# Mutating a nanobody against a Scalindua DUF1064 protein

The starting design is a nanobody that sits against a largely helical face of a DUF1064 domain-containing protein from Candidatus Scalindua sp. Every structure and outcome here reflects how a computational model sees the interface, and none comes from a lab measurement.

Target: MSGARWTSKQLEAFEGKRPKVKAQWATIGGKKHYFRSQWEVDFAYYLEMLKQYKQIQEWEYEPKTFWFEQIKRGVRSYLPDFRVTEKDQSIIYYEVKGYMDARSKTKLKRMKKYYPDVKLQLVQASQIKEIRNKFSFLFK

Starting nanobody: QVQLQESGGGLVQAGGSLRLSCAVSGIDMSGSIFYWYRQAPGKQRELVAIIFSEIFIYYADSAKGRFTISRDNTKNTVYLQMDNLKPEDTAVYYCNAFFRLKNYWGQGTQVTVSS

Numbering runs sequentially along each chain, with no antibody scheme. The binder's I33 in CDR1 and I50, F52, F56 and Y58 in CDR2 cover a hydrophobic patch that includes target Y53, F135 and F137. In CDR3, F98 and L101 lie against target Y46, I131 and their neighbours, while R100 forms a salt bridge with target E86. The binder's Y35, Y37, N96 and N103 all hydrogen bond to target K134.

## 1. N103L

N103L is predicted to bind far worse than the starting design, which remains the running best. The CDR3 asparagine hydrogen bonds to target E130 and K134, whereas leucine can only rest against them. CDR2 also loses some packing on target F135 and F137. The likely problem is that a nonpolar group now covers charged residues without offering them a polar partner.

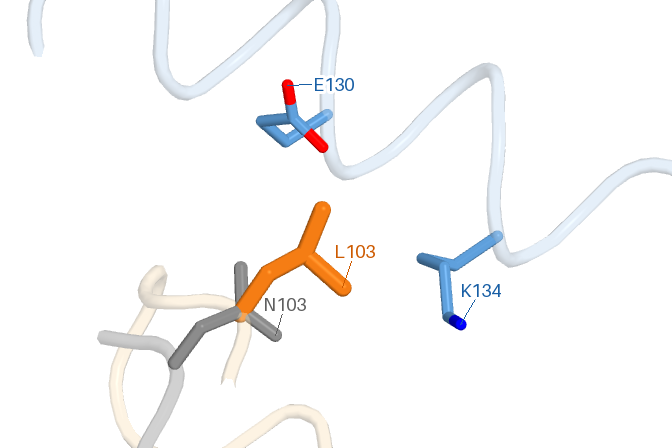
N103L beside target E130 and K134, with the old side chain in gray, the new one in orange and target residues in blue. Only one of the repeated predictions is pictured each time, with dashes for its possible hydrogen bonds; the text follows the consensus of the predictions, so the two can differ.

## 2. S53D

With S53D, predicted affinity is essentially unchanged, and the mutation is not kept. This CDR2 serine only grazes target Y53 and Q55, as does the aspartate, so the added charge seems to have little to act on.

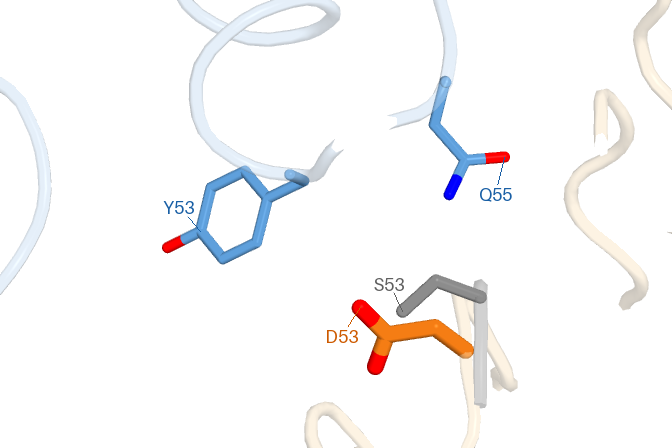
S53D with target Y53 and Q55.

## 3. F98Y

The F98Y mutant is a better predicted binder and becomes the running best. The CDR3 ring stays against target E130, I131, K134 and F135 but leaves Y46 as the nanobody shifts. Binder D28 gains a salt bridge with target K87. Binder R100 picks up hydrogen bonds to target Y46 and the Q55 backbone, and no longer sits near the like charge of target K119.

Some CDR2 packing is lost. Tyrosine preserves the ring and adds a hydroxyl, and the benefit may come through the adjusted pose.

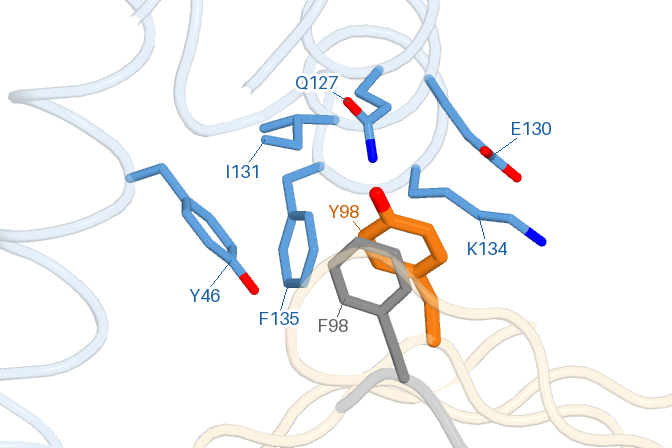
F98Y among target Y46, Q127, E130, I131, K134 and F135.

## 4. S30T/F52Y/I55F

For S30T/F52Y/I55F the predicted effect is negative, so the set is dropped. In CDR2, F52 lies against target M49, Y53, F135 and F137, but tyrosine retains only F137. The new F55 makes no lasting contact, while T30 in CDR1 gains a backbone hydrogen bond to target Q55. Reduced packing at binder position 52 is a plausible cause, though the mutations cannot be separated.

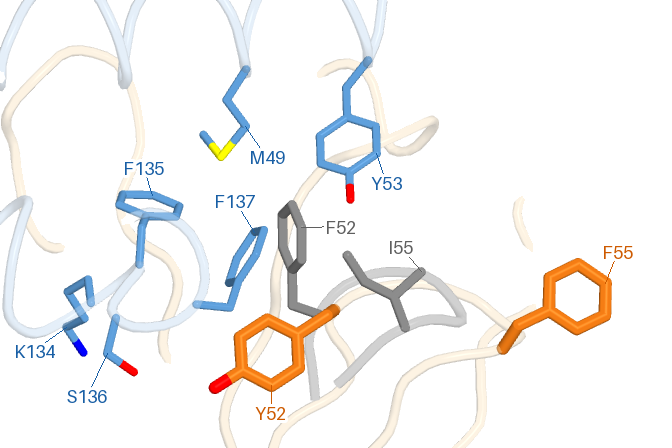
F52Y and I55F with target M49, Y53, F135 and F137.

## 5. S53G

S53G decreases predicted affinity and is discarded. In the running best, binder S53 now rests on target Y53, which glycine hardly reaches. Removing the side chain probably costs that packing and may also loosen CDR2.

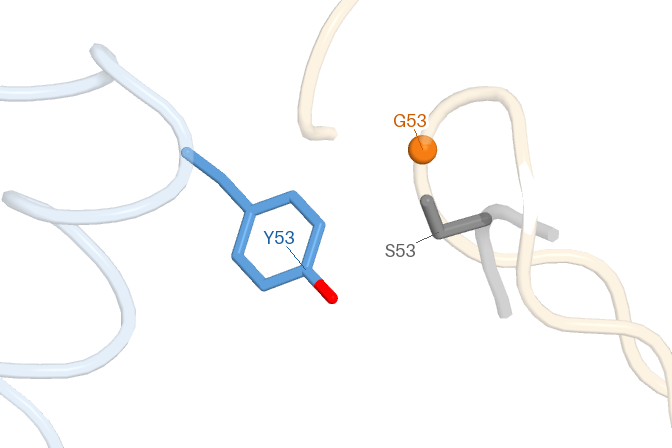
S53G next to target Y53.

## 6. G31V

G31V gives a poorer predicted binder, leaving the running best as it is. Valine in CDR1 packs against target Q55 and K87, which glycine only brushes. However, the pose moves: binder D28 loses its salt bridge with target K87, binder S53 leaves target Y53, and binder R100 returns to the vicinity of target K119. These costs apparently outweigh the local gain.

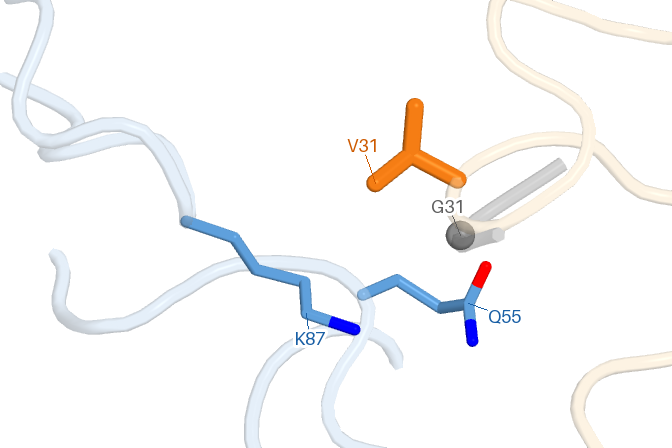
G31V near target Q55 and K87, with the old binder laid onto the new pose.

## 7. Y98L

Predicted affinity decreases sharply with Y98L, so tyrosine stays. Its ring lies against target E130, I131, K134 and F135. The leucine mutant cannot be placed reliably on the target, which leaves no new contacts to compare. A reasonable inference is that a branched aliphatic group cannot stand in for a broad, flat ring here.

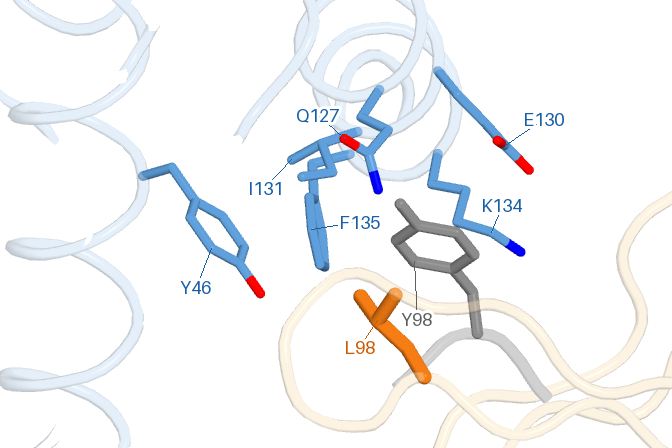
Y98L with target Y46, Q127, E130, I131, K134 and F135.

## 8. N103D

N103D is predicted to bind worse and is not carried forward. Aspartate forms a salt bridge with target K134, but it also puts a negative charge beside target E130. Elsewhere, binder D28 loses its pairing with target K87 and the CDR2 contacts rearrange. Neutral asparagine probably suits this spot because it can hydrogen bond to the acid and the base alike, which neither aspartate nor leucine manages.

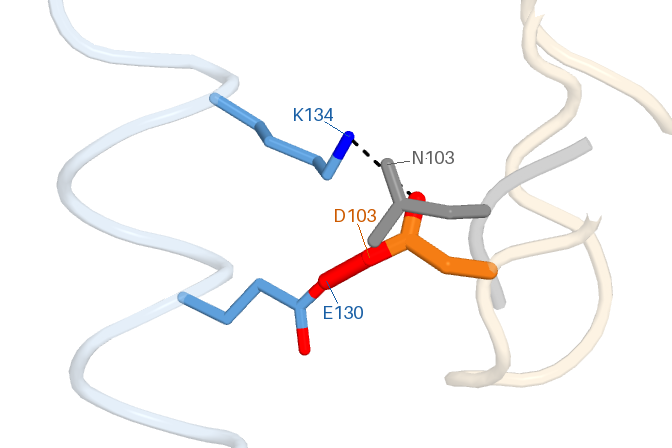
N103D with target E130 and K134.

## 9. S30T/F52A/F56T

The predicted effect of S30T/F52A/F56T is roughly neutral, and the running best stands. Binder A52 still touches target Y53 and F137 but gives up M49 and F135. Binder T56 only skims target F137, where phenylalanine had packed, and T30 stays peripheral. Binder L101 gains contact with target Y94, but the contacts do not really explain why removing both CDR2 rings costs so little.

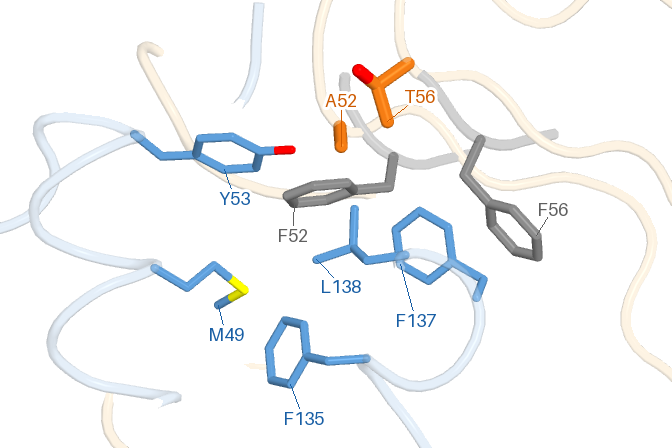
F52A and F56T with target M49, Y53, F135, F137 and L138.

## 10. G31V/F52I/Y58N

G31V/F52I/Y58N increases predicted affinity, and all three mutations join F98Y in the running best. Binder V31 packs against target Q55 and K87, and binder I52 against target Y53, Q55 and F135. Position 58 in CDR2 has no stable contact before or after.

The pose shifts, giving binder S32 a backbone hydrogen bond to target Q55 and bringing binder I50 and F56 onto target F135 and Y53, respectively. Binder D28 loses its salt bridge. Since G31V alone is unfavorable, its companions must matter, perhaps by allowing a pose that accommodates the valine.

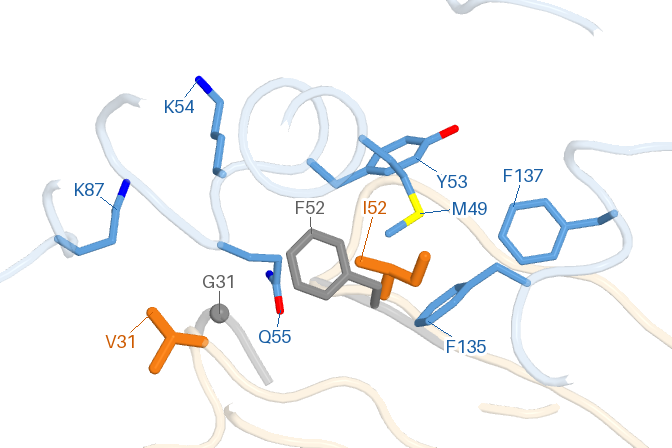
F52I and G31V with target M49, Y53, Q55, K87, F135 and F137, with the old binder laid onto the new pose.

## 11. I50W

The I50W mutant is a poorer predicted binder and is set aside. Tryptophan keeps this CDR2 position on target F135 and extends to F137, but binder I55 comes off target Y53. The bulky ring may nudge the rest of the loop out of place.

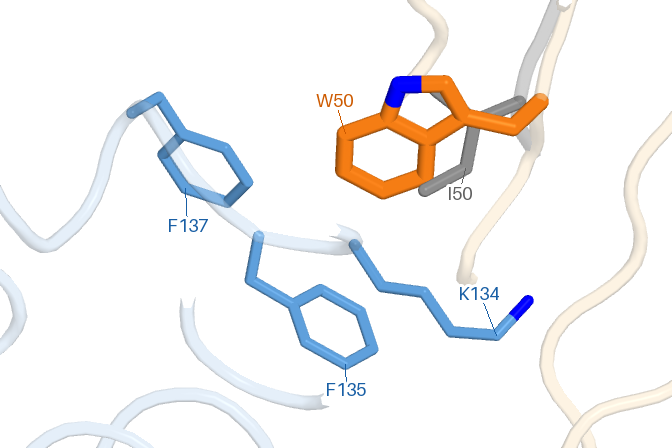
I50W beside target K134, F135 and F137.

## 12. S32Y/N96D/Y98L

S32Y/N96D/Y98L is predicted to bind much worse, and none of it is kept. Binder Y32 loses the backbone hydrogen bond to target Q55. In CDR3, D96 trades a hydrogen bond for a salt bridge with target K134, while L98 holds target F135 but loses Y46 and K134. Binder V31 also loses its packing, and Y35 its bond to the target K134 backbone. Y98L is the natural suspect given its earlier result, though the others may contribute.

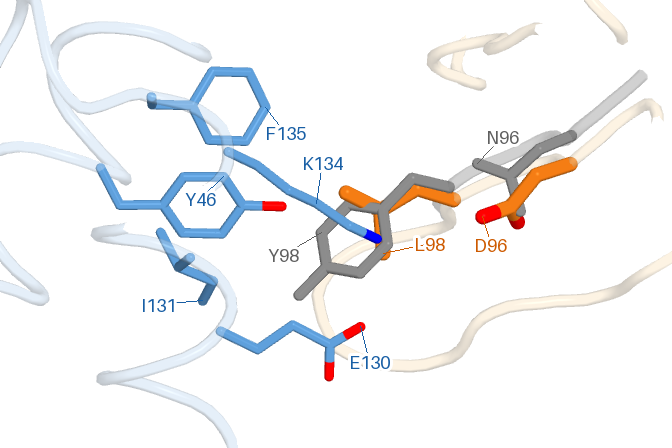
Y98L and N96D with target Y46, E130, I131, K134 and F135.

## 13. Y98D

Y98D has a negative predicted effect, so the running best is unchanged. Aspartate replaces the ring's packing on target Y46, K134 and F135 with a salt bridge to K134. Meanwhile, binder Y35, Y37 and N96 all lose their hydrogen bonds to that lysine. The charge pair seems to compensate only partly for the missing ring and the disrupted network.

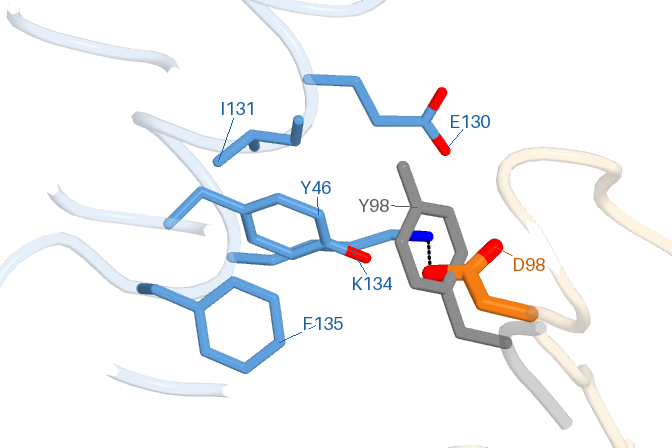
Y98D among target Y46, E130, I131, K134 and F135.

## 14. S30G/I52T/F56L

S30G/I52T/F56L makes a far poorer predicted binder and is dropped. Binder G30 loses a backbone hydrogen bond to target Q55. Binder T52 leaves target Y53, Q55 and F135 for L138, and binder L56 keeps target Y53 but not F137.

New contacts form around target F137 and L138, while others to Q55, K134 and F135 disappear. Weakening CDR1 and CDR2 together may be the cause, but no single mutation can be blamed.

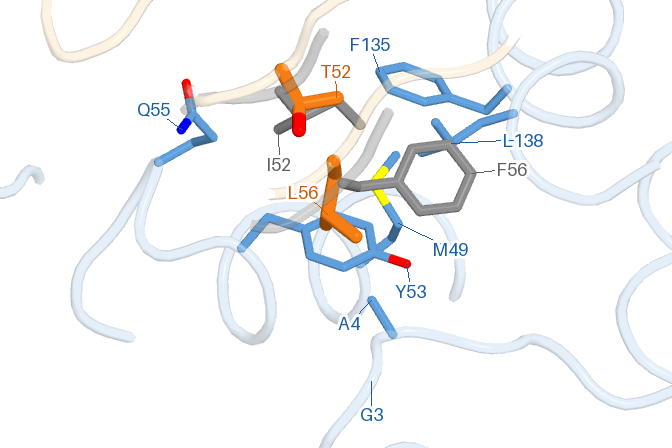
I52T and F56L with target M49, Y53, Q55, F135 and L138.

## 15. S32T

S32T is predicted to bind better and becomes the running best. Serine and threonine both hydrogen bond to target Q55 through the backbone, so the contacts do not explain the gain. One possibility is that the beta-branched side chain steadies CDR1.

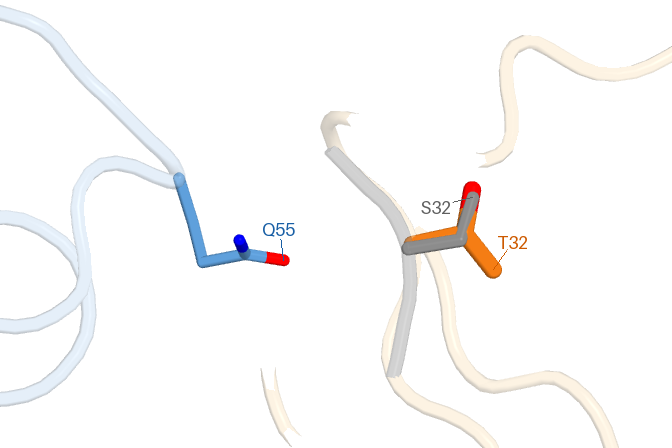
S32T next to target Q55.

## The best design and what the predictions favor

The overall best carries G31V/S32T/F52I/Y58N/F98Y. It is a far better predicted binder than the start, with a confidently modelled interface.

Final nanobody: QVQLQESGGGLVQAGGSLRLSCAVSGIDMSVTIFYWYRQAPGKQRELVAIIISEIFINYADSAKGRFTISRDNTKNTVYLQMDNLKPEDTAVYYCNAYFRLKNYWGQGTQVTVSS

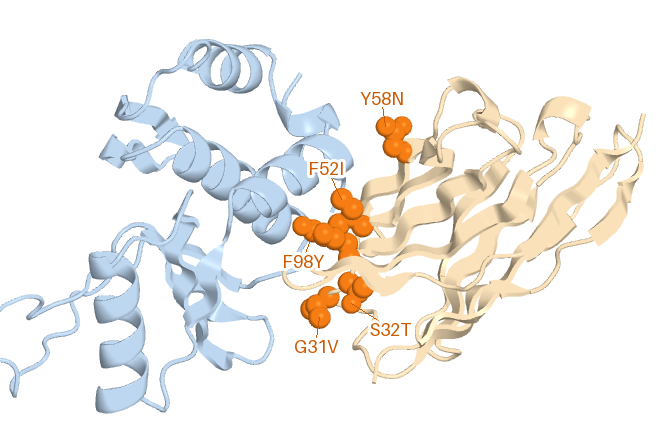
The whole final complex, with the target in pale blue, the binder in pale orange and side chains that differ from the start as orange spheres.

The predictions favor neutral hydrogen-bonding partners around target K134, supplied by binder Y35, Y37, N96 and N103, with N103 also serving target E130. Beside them, binder position 98 does best with an aromatic ring, and tyrosine is preferred to phenylalanine.

Hydrophobic side chains at binder positions 33, 50, 52, 55 and 56 cover the patch around target Y53, F135 and F137, although large rings at 52 and 56 are not always needed. CDR1 holds target Q55 through the backbones of S30 and T32 and the side chain of V31, a valine favored only together with F52I/Y58N. Binder L101 lies among target F43, Y46, Y94, V123 and I131, and binder R100 pairs with target E86, but neither position is tested by mutation.

The changes to avoid, according to the predictions, are leucine or aspartate at binder positions 98 and 103, tryptophan at 50 and glycine at 53. On this surface, a new salt bridge or a larger side chain tends to lower predicted affinity when it disturbs the packing and hydrogen bonds already in place.